# Designing a minibinder for a GIY-YIG nuclease family protein

The target is a GIY-YIG nuclease family protein from Novosphingobium sp.

Target sequence: MEGLIDCVTDDAQAALGDDFVRVGSGSSREMRQPGSYALLIRLNEPQLVRFGKKQGHLAAGWYAYCGSAKGPGGVGARIARHLSATKKPHWHVDRLTLAASKIEALAAADACECEIAACLNASGSFEHILPGFGSSDCRSCSSHLLAWRG

Starting binder: MAKEFIYREGNREFDLYMRKSKGKYRLVFVDLSNGNAALYLFIPSDDEDEVLEIAKKAFRLYVLYERLNQ

Predicted complex (target, then binder):
């Protein structure tokens, strides 16, 4: 059994399969294609999040945010931005990543963020939370933010 | 490559996300009424038509099972 941090990543990797790869700060340029990713976010303290006209409270714990990257630099560039501590908030998830004590990323080219959220939920280790968070373009998933329950 | 399909049974609607990887297909059905995953399958095949036929049968059994357990 790996350490506690590795447990959440192992659960996510198992749910997503072998096509998804770990992406760290040093490997961001390798994934310049469009694709999607899961950010595994550790919050050591509770956080209040706002999105649209809604808000919600997140307890301390591990979370997965599912996103897509279709712009210049592809998935790698997007993940590098999420890992940066020196960014101006643009997306709702930015406040979470700036508050995070640790972030891990799993990504695949030509993947859909809705697929990622569905697979994490289907694994039984992740539960959708904050309905509507990050899912404005998704017709199926209740949210693209999930809490790790494993 | 992930592909998205829509499955309907009566008034219920599901999305299917299907991805091929290394001689297998991974399929997940999401129930649009609640936004949660309902059925998750790995099917070892290189024949997409075969996989979709299996998926359709599995989906119909899942819906029947839910009805019988209500």
């Amino acid at each position: 059994m790996e350490g506690l941090i590795d447990c959440v990543t192992d659960d996510a990797q198992a749910a997503l399969g072998d096509d998804f790869v770990r992406v760290g700060s040093g490997s961001s340029r390798e994934m310049r294609q469009p694709g999607s990713y899961a950010l595994l976010i550790r919050l050591n303290e509770p956080q209040l999040v706002r999105f649209g006209k809604k808000q919600g409270h997140l307890a301390a714990g591990w979370y997965a945010y599912c996103g897509s990257a279709k712009g210049p630099g592809g998935v790698g560039a997007r993940i590098a931005r999420h890992l940066s501590a020196t960014k101006k908030p643009h997306w709702h998830v930015d406040r979470l990543t700036l508050a995070a004590s640790k972030i891990e990323a799993l990504a695949a080219a030509d993947a859909c963020e809705c697929e990622i959220a569905a697979c994490l939920n289907a694994s039984g280790s992740f539960e959708h939370i904050l309905p509507g968070f990050g899912s404005s373009d998704c017709r199926s998933c209740s949210s693209h933010l999930l809490a790790w329950r494993g | 490559m992930a592909k998205e399909f829509i499955y309907r049974e009566g008034n219920r609607e599901f999305d299917l996300y299907m991805r091929k990887s290394k001689g297998k297909y991974r399929l997940v059905f999401v129930d649009l009424s609640n936004g949660n995953a309902a059925l998750y399958l790995f099917i070892p095949s290189d024949d997409e038509d075969e996989v979709l036929e299996i998926a359709k049968k599995a989906f119909r059994l899942y819906v029947l099972y839910e009805r019988l357990n209500q």

Every structure and binding outcome here is a computed prediction, not a measurement.

## The binder's sheet and its edges

Problem: Round 1 changes binder Val30 to Thr and Asn36 to Gln. Val30 rests on target Ser140; Asn36 grazes target Asn121, His128 and Ser142. Which is predicted to bind more strongly, variant or starting design?

Solution: The starting design, by far. The variant finds no reliable placement, possibly because position 30 needs a nonpolar side chain. The start remains the best design so far, since only improvements carry forward.

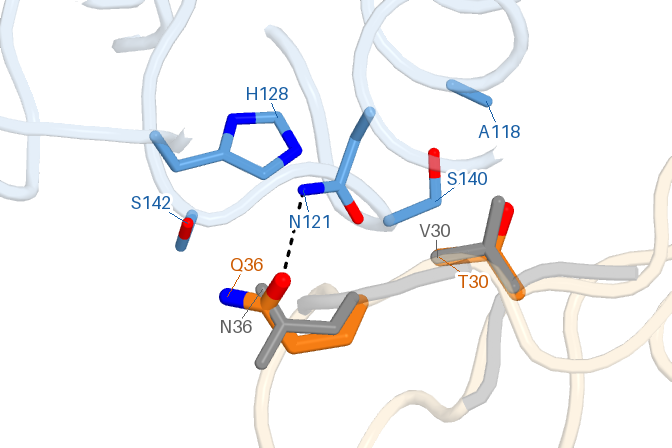
Val30 to Thr and Asn36 to Gln near target Asn121 and Ser140, with old side chains gray, new ones orange and target residues blue. Here and below, any dashes link polar atoms that lie close in one sampled model; the discussion ignores those that don't recur across predictions.

Problem: Round 2 changes Glu4 to Asp, Ile6 to Val and Ser21 to Tyr. The first two touch target Arg139; Ser21 hydrogen-bonds to target Asp19. Is this a predicted gain or loss?

Solution: A loss. Tyr21 lies against target Asp18 and Asp19 without the hydrogen bond, and the shortened residues withdraw from Arg139. Either could hurt.

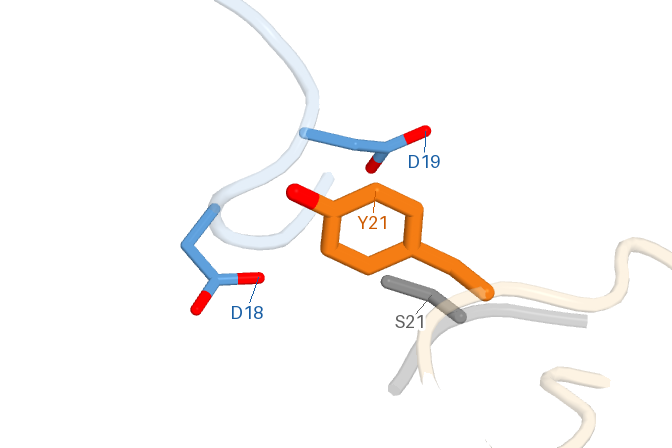
Ser21 to Tyr beside target Asp18 and Asp19.

Problem: Round 3 changes Met1 to Arg, Ala2 to Val and Gly35 to Lys. The first two brush target Asp110; Gly35's backbone hydrogen-bonds to target His128 and Ser142. Does the variant gain or lose predicted affinity?

Solution: It gains, and all three changes carry forward. Val2 meets target Cys112 and Glu115, while Lys35 lies along target Ser140, Cys141 and Ser142. The added packing probably helps.

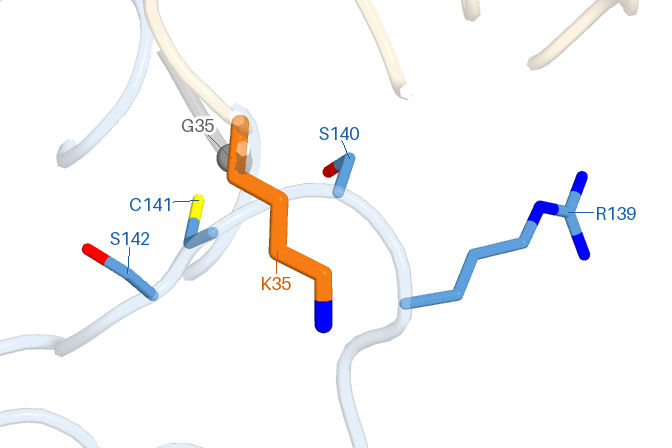
Gly35 to Lys along target Arg139 through Ser142.

## Charged contacts

Problem: Round 4 changes Arg19 to Glu and Tyr40 to Phe. Arg19 forms salt bridges with target Asp19 and Glu115; Tyr40 covers target Cys119 and Ala122. Does predicted binding improve on the best design so far?

Solution: No, it declines sharply, with no dependable binding mode. Placing an acid between two target acids plausibly causes repulsion.

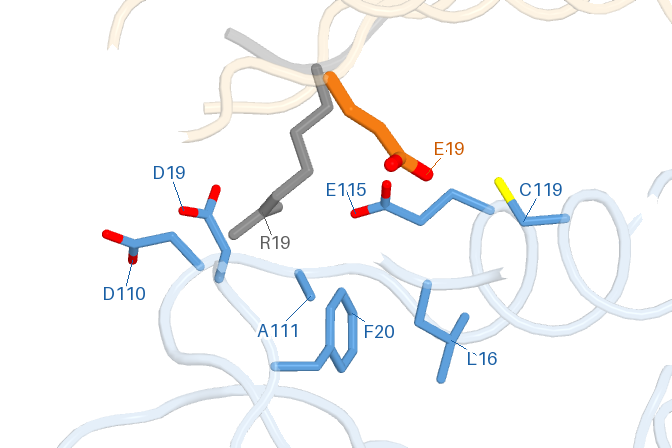
Arg19 to Glu, overlaid on the earlier pose, near target Asp19 and Glu115.

Problem: Round 5 changes Lys24 to Glu and Arg26 to Ala. Lys24 pairs with target Asp18; Arg26 engages target Glu115, Cys119 and the Leu16 backbone. Gain, loss or no change?

Solution: A large predicted loss. Neither replacement keeps a steady contact, suggesting that this acidic surface wants positive partners.

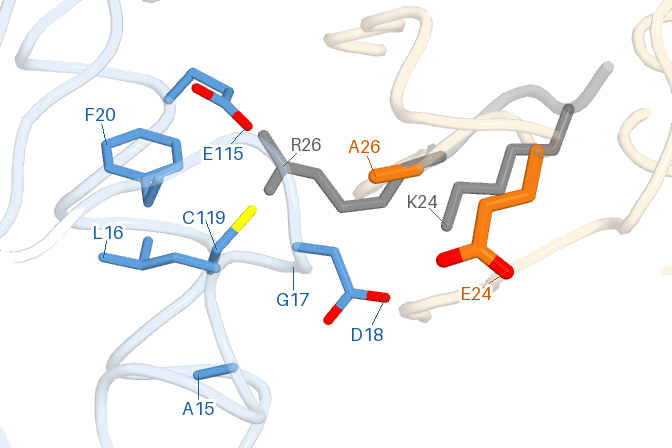
Lys24 to Glu and Arg26 to Ala near target Asp18 and Glu115.

Problem: Round 6 changes Val2 to Leu, Glu4 to Asp and Ile6 to Tyr. Val2 touches target Cys112 and Glu115; Glu4 pairs with target Arg139, which Ile6 also touches. How does predicted affinity respond?

Solution: It holds about steady, so nothing is kept. Leu2 adds target Ala111, perhaps offsetting the fading contact with Arg139.

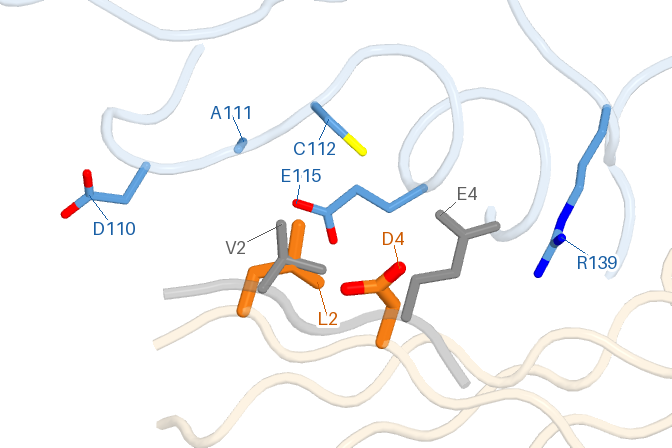
Val2 to Leu and Glu4 to Asp near target Ala111 and Arg139.

## Around the target's loops

Problem: Round 7 changes Arg1 to Met and Asn36 to Lys. Arg1 skims target Asp110; Asn36 skims target Asn121 and His128. Is the variant or the best design so far predicted to bind more strongly?

Solution: Neither; they look equivalent, and the changes are dropped. Both new residues stay peripheral, which may explain the tolerance.

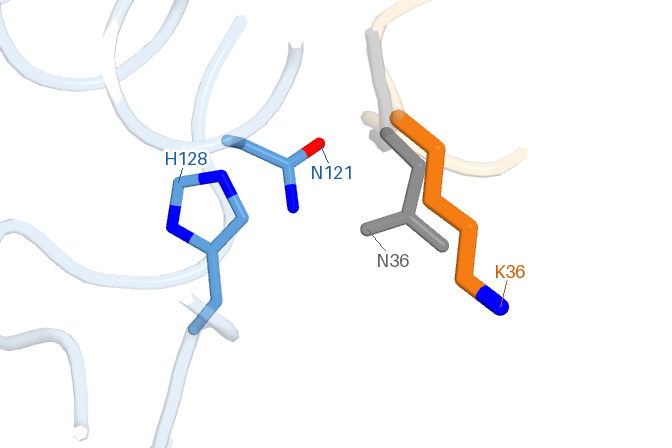
Asn36 to Lys near target Asn121 and His128.

Problem: Round 8 changes Asp15 to Thr and Ser45 to Thr. Asp15 pairs with target Arg139 and touches target Ser140; Ser45 has no lasting contact. Would this be a gain or a loss?

Solution: A predicted gain, and both are kept. Thr15 hydrogen-bonds to Ser140, binder Tyr17 reaches target Ala118, and Thr45 remains unengaged. Salt bridges to Arg139 appear dispensable.

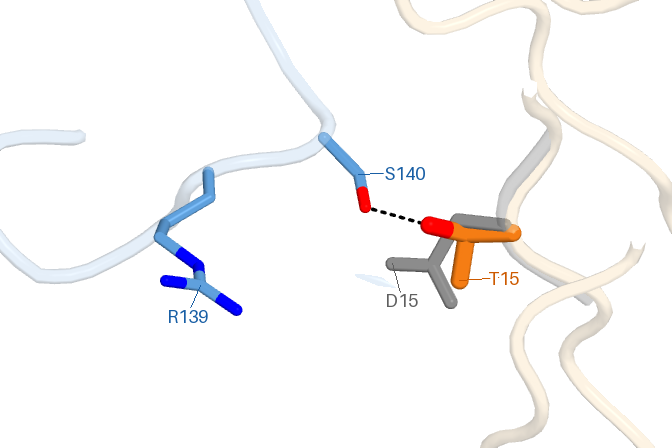
Asp15 to Thr beside target Arg139 and Ser140.

Problem: Round 9 changes Leu32 to Lys, Ala38 to Val and Ala58 to Gly. Only Leu32 steadily touches the target, at Ser140. Is predicted affinity gained or lost?

Solution: Much is lost. Lys32 hydrogen-bonds to target Arg139's backbone and Val38 meets target Ala122, but the binder shifts and sheds other contacts. Glycine may also loosen its helix.

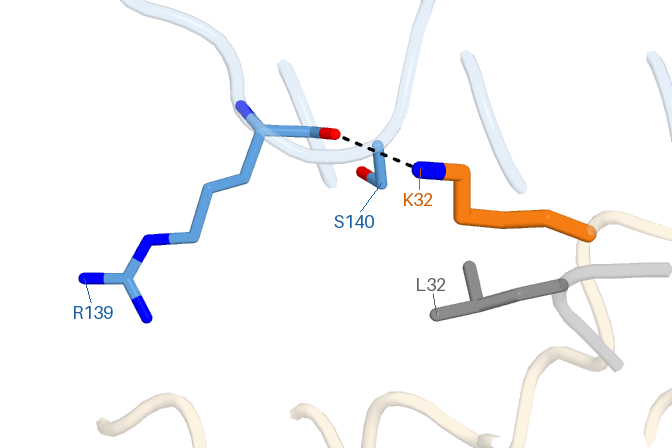
Leu32 to Lys near target Arg139 and Ser140, with the old binder overlaid on the new pose.

## The acidic patch and neighboring helix

Problem: Round 10 changes Arg1 to Tyr, Arg19 to Lys and Arg26 to Ile. Arg1 grazes target Asp110; the other arginines grip target Glu115 and nearby backbone. Does predicted binding improve?

Solution: No, it falls steeply, and no convincing complex forms. Losing the arginines' branched hydrogen bonding is a plausible cause.

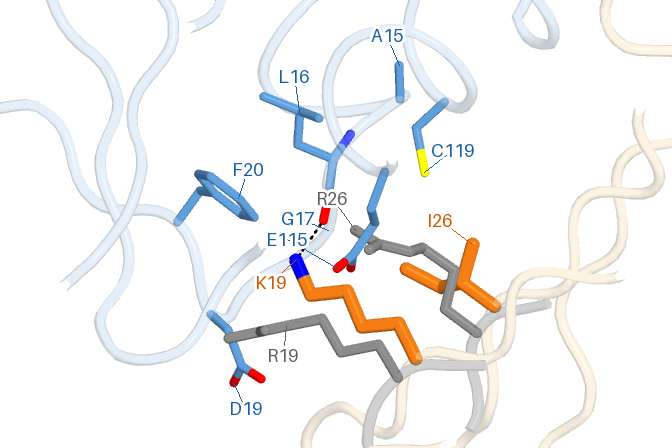
Arg19 to Lys and Arg26 to Ile near target Asp19 and Glu115.

Problem: Round 11 changes Arg26 to Lys and Tyr40 to Phe. Both touch target Cys119, and they hydrogen-bond to the target backbone at Leu16 and Ala15, respectively. Gain, loss or no change?

Solution: A large predicted loss. Lys26 keeps the polar contacts, but Phe40 only brushes target Ala14 and Ala15. Both leave Cys119, suggesting that charge cannot replace packing.

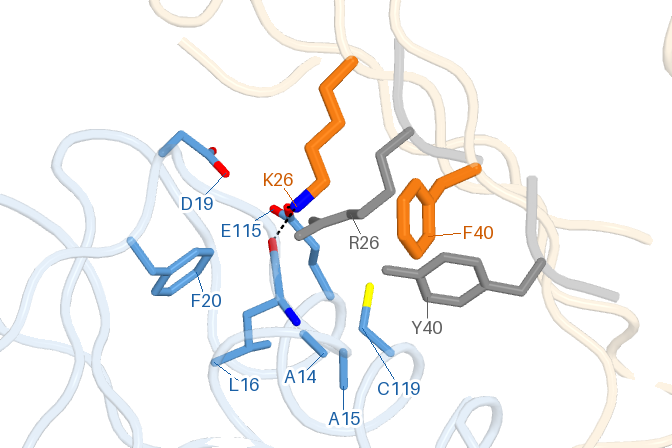
Arg26 to Lys and Tyr40 to Phe near target Ala15 and Cys119.

Problem: Round 12 changes Tyr17 to Phe, Val28 to Leu and Ala37 to Gly. All three lie against the target helix spanning Cys114 to Ala122, and Tyr17 hydrogen-bonds to target Ser140. What happens to predicted affinity?

Solution: It plunges, leaving the binder's placement uncertain. The missing hydroxyl or crowding by leucine could be responsible.

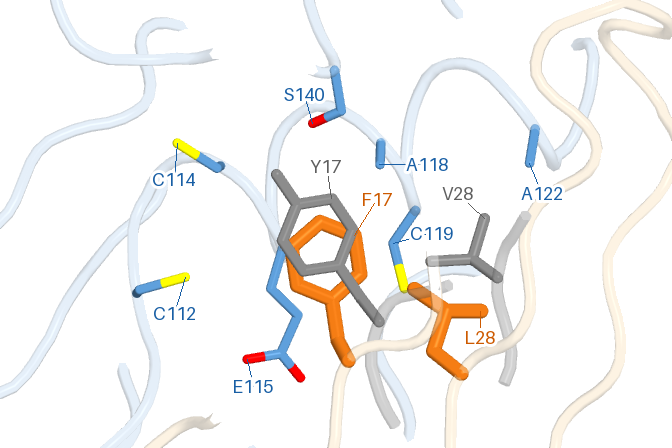
Tyr17 to Phe and Val28 to Leu near target Ala118 and Ser140.

## The flanks of the interface

Problem: Round 13 changes Lys24 to Arg and Lys35 to Val. Lys24 pairs with target Asp18; Lys35 lines target Ser140 through Ser142. Which design is predicted to bind more strongly?

Solution: The best design so far, by a wide margin. Arg24 merely grazes Asp18, and Val35 leaves the loop to skim target Asn121 and Ala122. Both flanks apparently loosen.

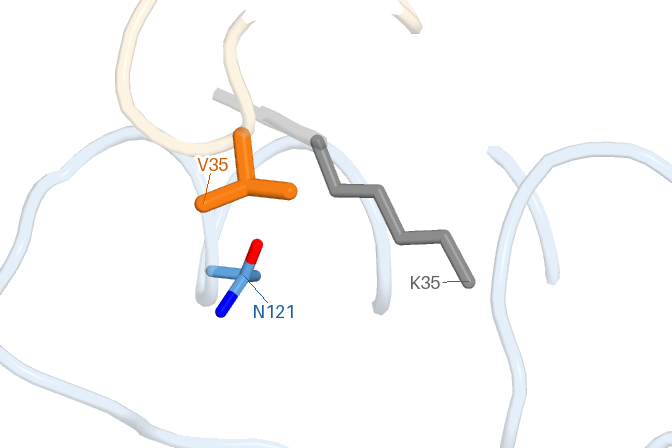
Lys35 to Val near target Asn121, with the old binder overlaid on the new pose.

Problem: Round 14 changes Arg1 to Lys and Ser21 to Arg. Arg1 brushes target Asp110; Ser21 hydrogen-bonds to target Asp19. Is this a gain or a loss?

Solution: A predicted loss. Lys1 stays marginal, while Arg21 touches Asp19 without forming a salt bridge. As in round 2, bulk may fit poorly here.

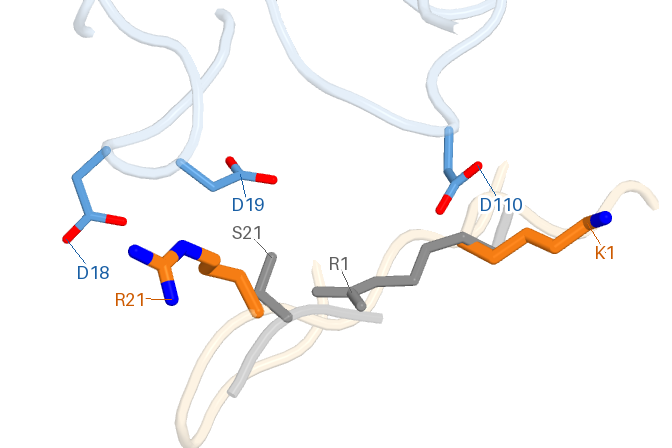
Ser21 to Arg and Arg1 to Lys near target Asp19 and Asp110.

Problem: Round 15 changes Lys24 to Arg and Ala37 to Ser. Lys24 pairs with target Asp18; Ala37 nestles against target Asn121 and Ala122, its backbone hydrogen-bonded to the former. Does the variant gain or lose predicted affinity?

Solution: It loses heavily. Arg24 keeps the salt bridge, but Ser37 disengages, perhaps because this snug site disfavors a hydroxyl.

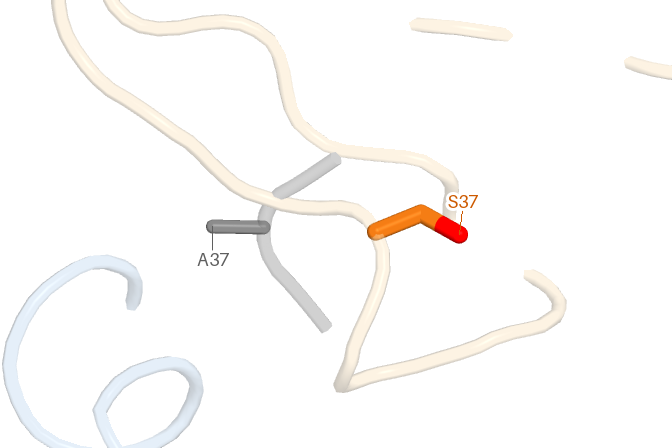
Ala37 to Ser, with the old binder overlaid on the new pose.

## Along the target's central helix

Problem: Round 16 changes Tyr17 to His and Arg19 to Lys. Tyr17 spans target Cys114, Glu115, Ala118 and Ser140; Arg19 bridges target Asp19 and Glu115. Does predicted binding improve?

Solution: No, it declines greatly. His17 retains only Glu115 and Ser140. Lys19 still pairs with Asp19 but lacks arginine's hydrogen bonds to the target backbone. Both losses may matter.

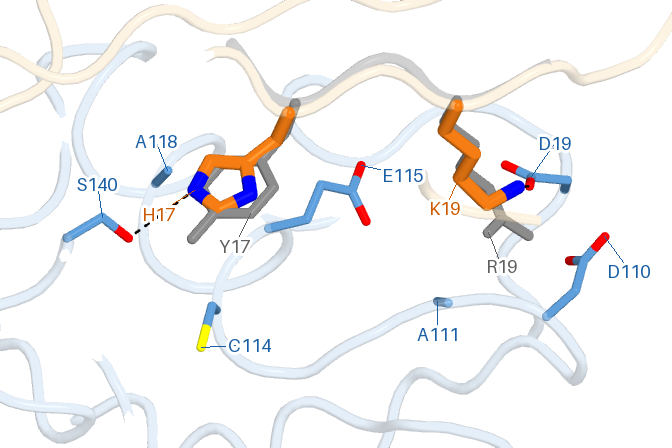
Tyr17 to His and Arg19 to Lys near target Asp19, Glu115 and Ser140.

Problem: Round 17 changes Ser21 to Asn and Ala37 to Trp. Ser21 hydrogen-bonds to target Asp19; Ala37 abuts target Asn121 and Ala122. Gain, loss or no change?

Solution: A large predicted loss, without a trustworthy pose. Tryptophan may be too big where the binder's backbone approaches the helix.

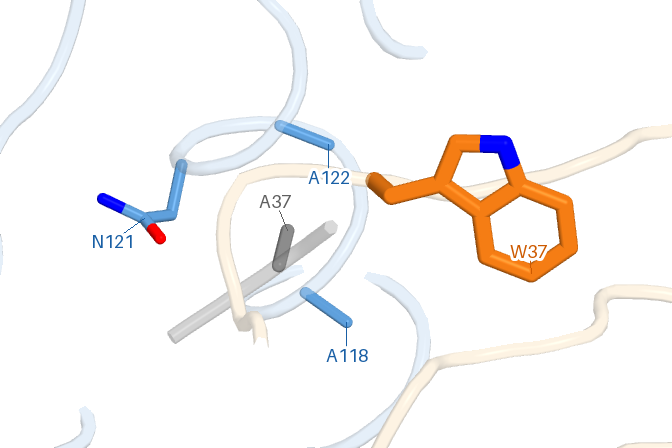
Ala37 to Trp near target Ala118, Asn121 and Ala122.

Problem: Round 18 changes Val2 to Ala, Val28 to Leu and Leu32 to Tyr. Val2 touches target Glu115, Val28 target Ala118 and Cys119, and Leu32 target Ser140. How does predicted affinity move?

Solution: It falls sharply. Ala2 meets target Asp110 and Cys112, and Tyr32 keeps Ser140, but Leu28 loses Cys119 while binder Tyr17 loses Ala118 and Ser140. Extra bulk may disturb the central fit.

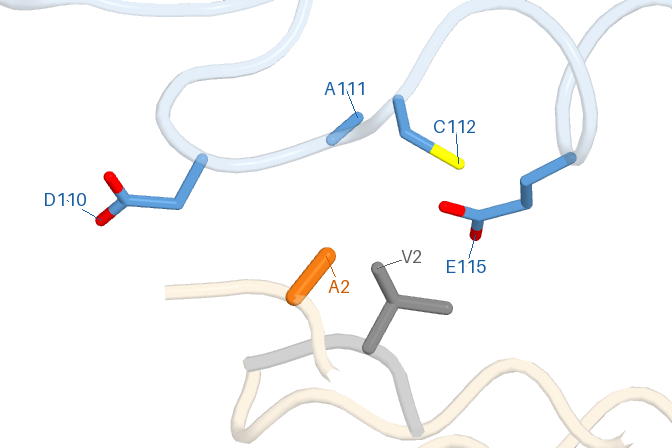
Val2 to Ala near target Asp110, Cys112 and Glu115.

Problem: Round 19 changes Ala37 to Gly and Tyr40 to Leu. Ala37 contacts target Asn121 and Ala122; Tyr40 covers target Ala15, Cys119 and Ala122, hydrogen-bonding to Ala15's backbone. Which design is predicted to bind more strongly?

Solution: The variant appears stronger, and both changes are kept. Gly37 preserves the backbone hydrogen bond to Asn121. Leu40 loses tyrosine's hydrogen bond but extends its packing to target Ser123, and binder Phe42 reaches target Leu16 and Gly17. The smaller pair may let the sheet settle closer.

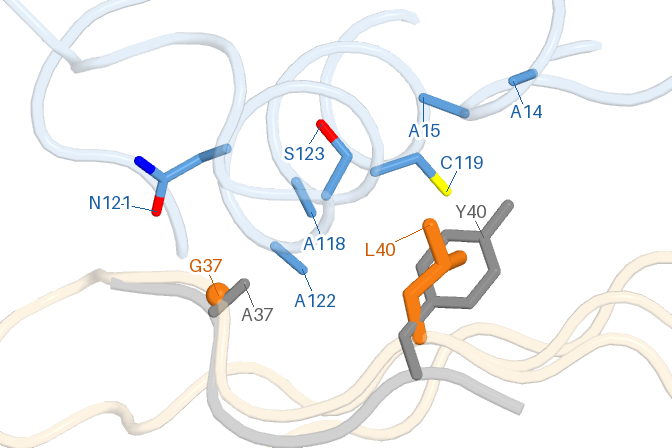
Ala37 to Gly and Tyr40 to Leu near target Ala15, Asn121 and Ser123.

## The whole interface

The best design overall combines rounds 3, 8 and 19. Its interface is confidently modelled, and it is predicted to bind far better than the start.

Final binder: RVKEFIYREGNREFTLYMRKSKGKYRLVFVDLSNKNGALLLFIPTDDEDEVLEIAKKAFRLYVLYERLNQ

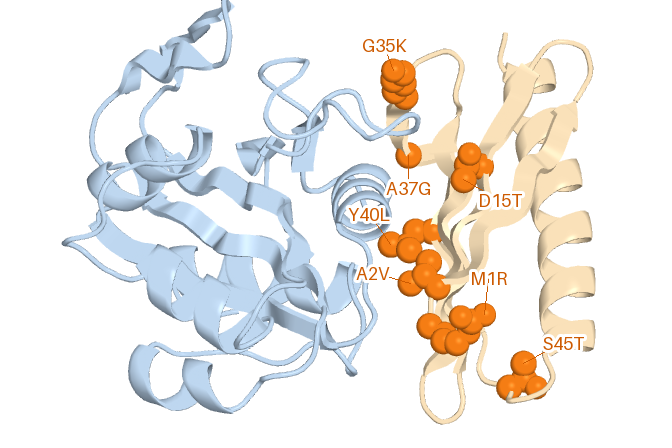
The final complex, with the target pale blue, the binder pale orange and side chains that differ from the start as orange spheres.

No change is tested alone, so each position's preference is an inference. Facing the target's acidic patch, the predictions favor binder Arg19 and Arg26, which combine charge with hydrogen bonds to the target backbone, supported by Lys24 and a small Ser21. Against the target's central helix, they favor Tyr17, a compact Val28, a tiny residue at 37 and an aliphatic Leu40, with Phe42 packing alongside. At the target's Ser140 loop, they favor nonpolar Val30 and Leu32 and the long side chain of Lys35.

The predictions disfavor acids facing the acidic patch, lysine in place of the central arginines, and added bulk at binder positions 21, 28 and 37.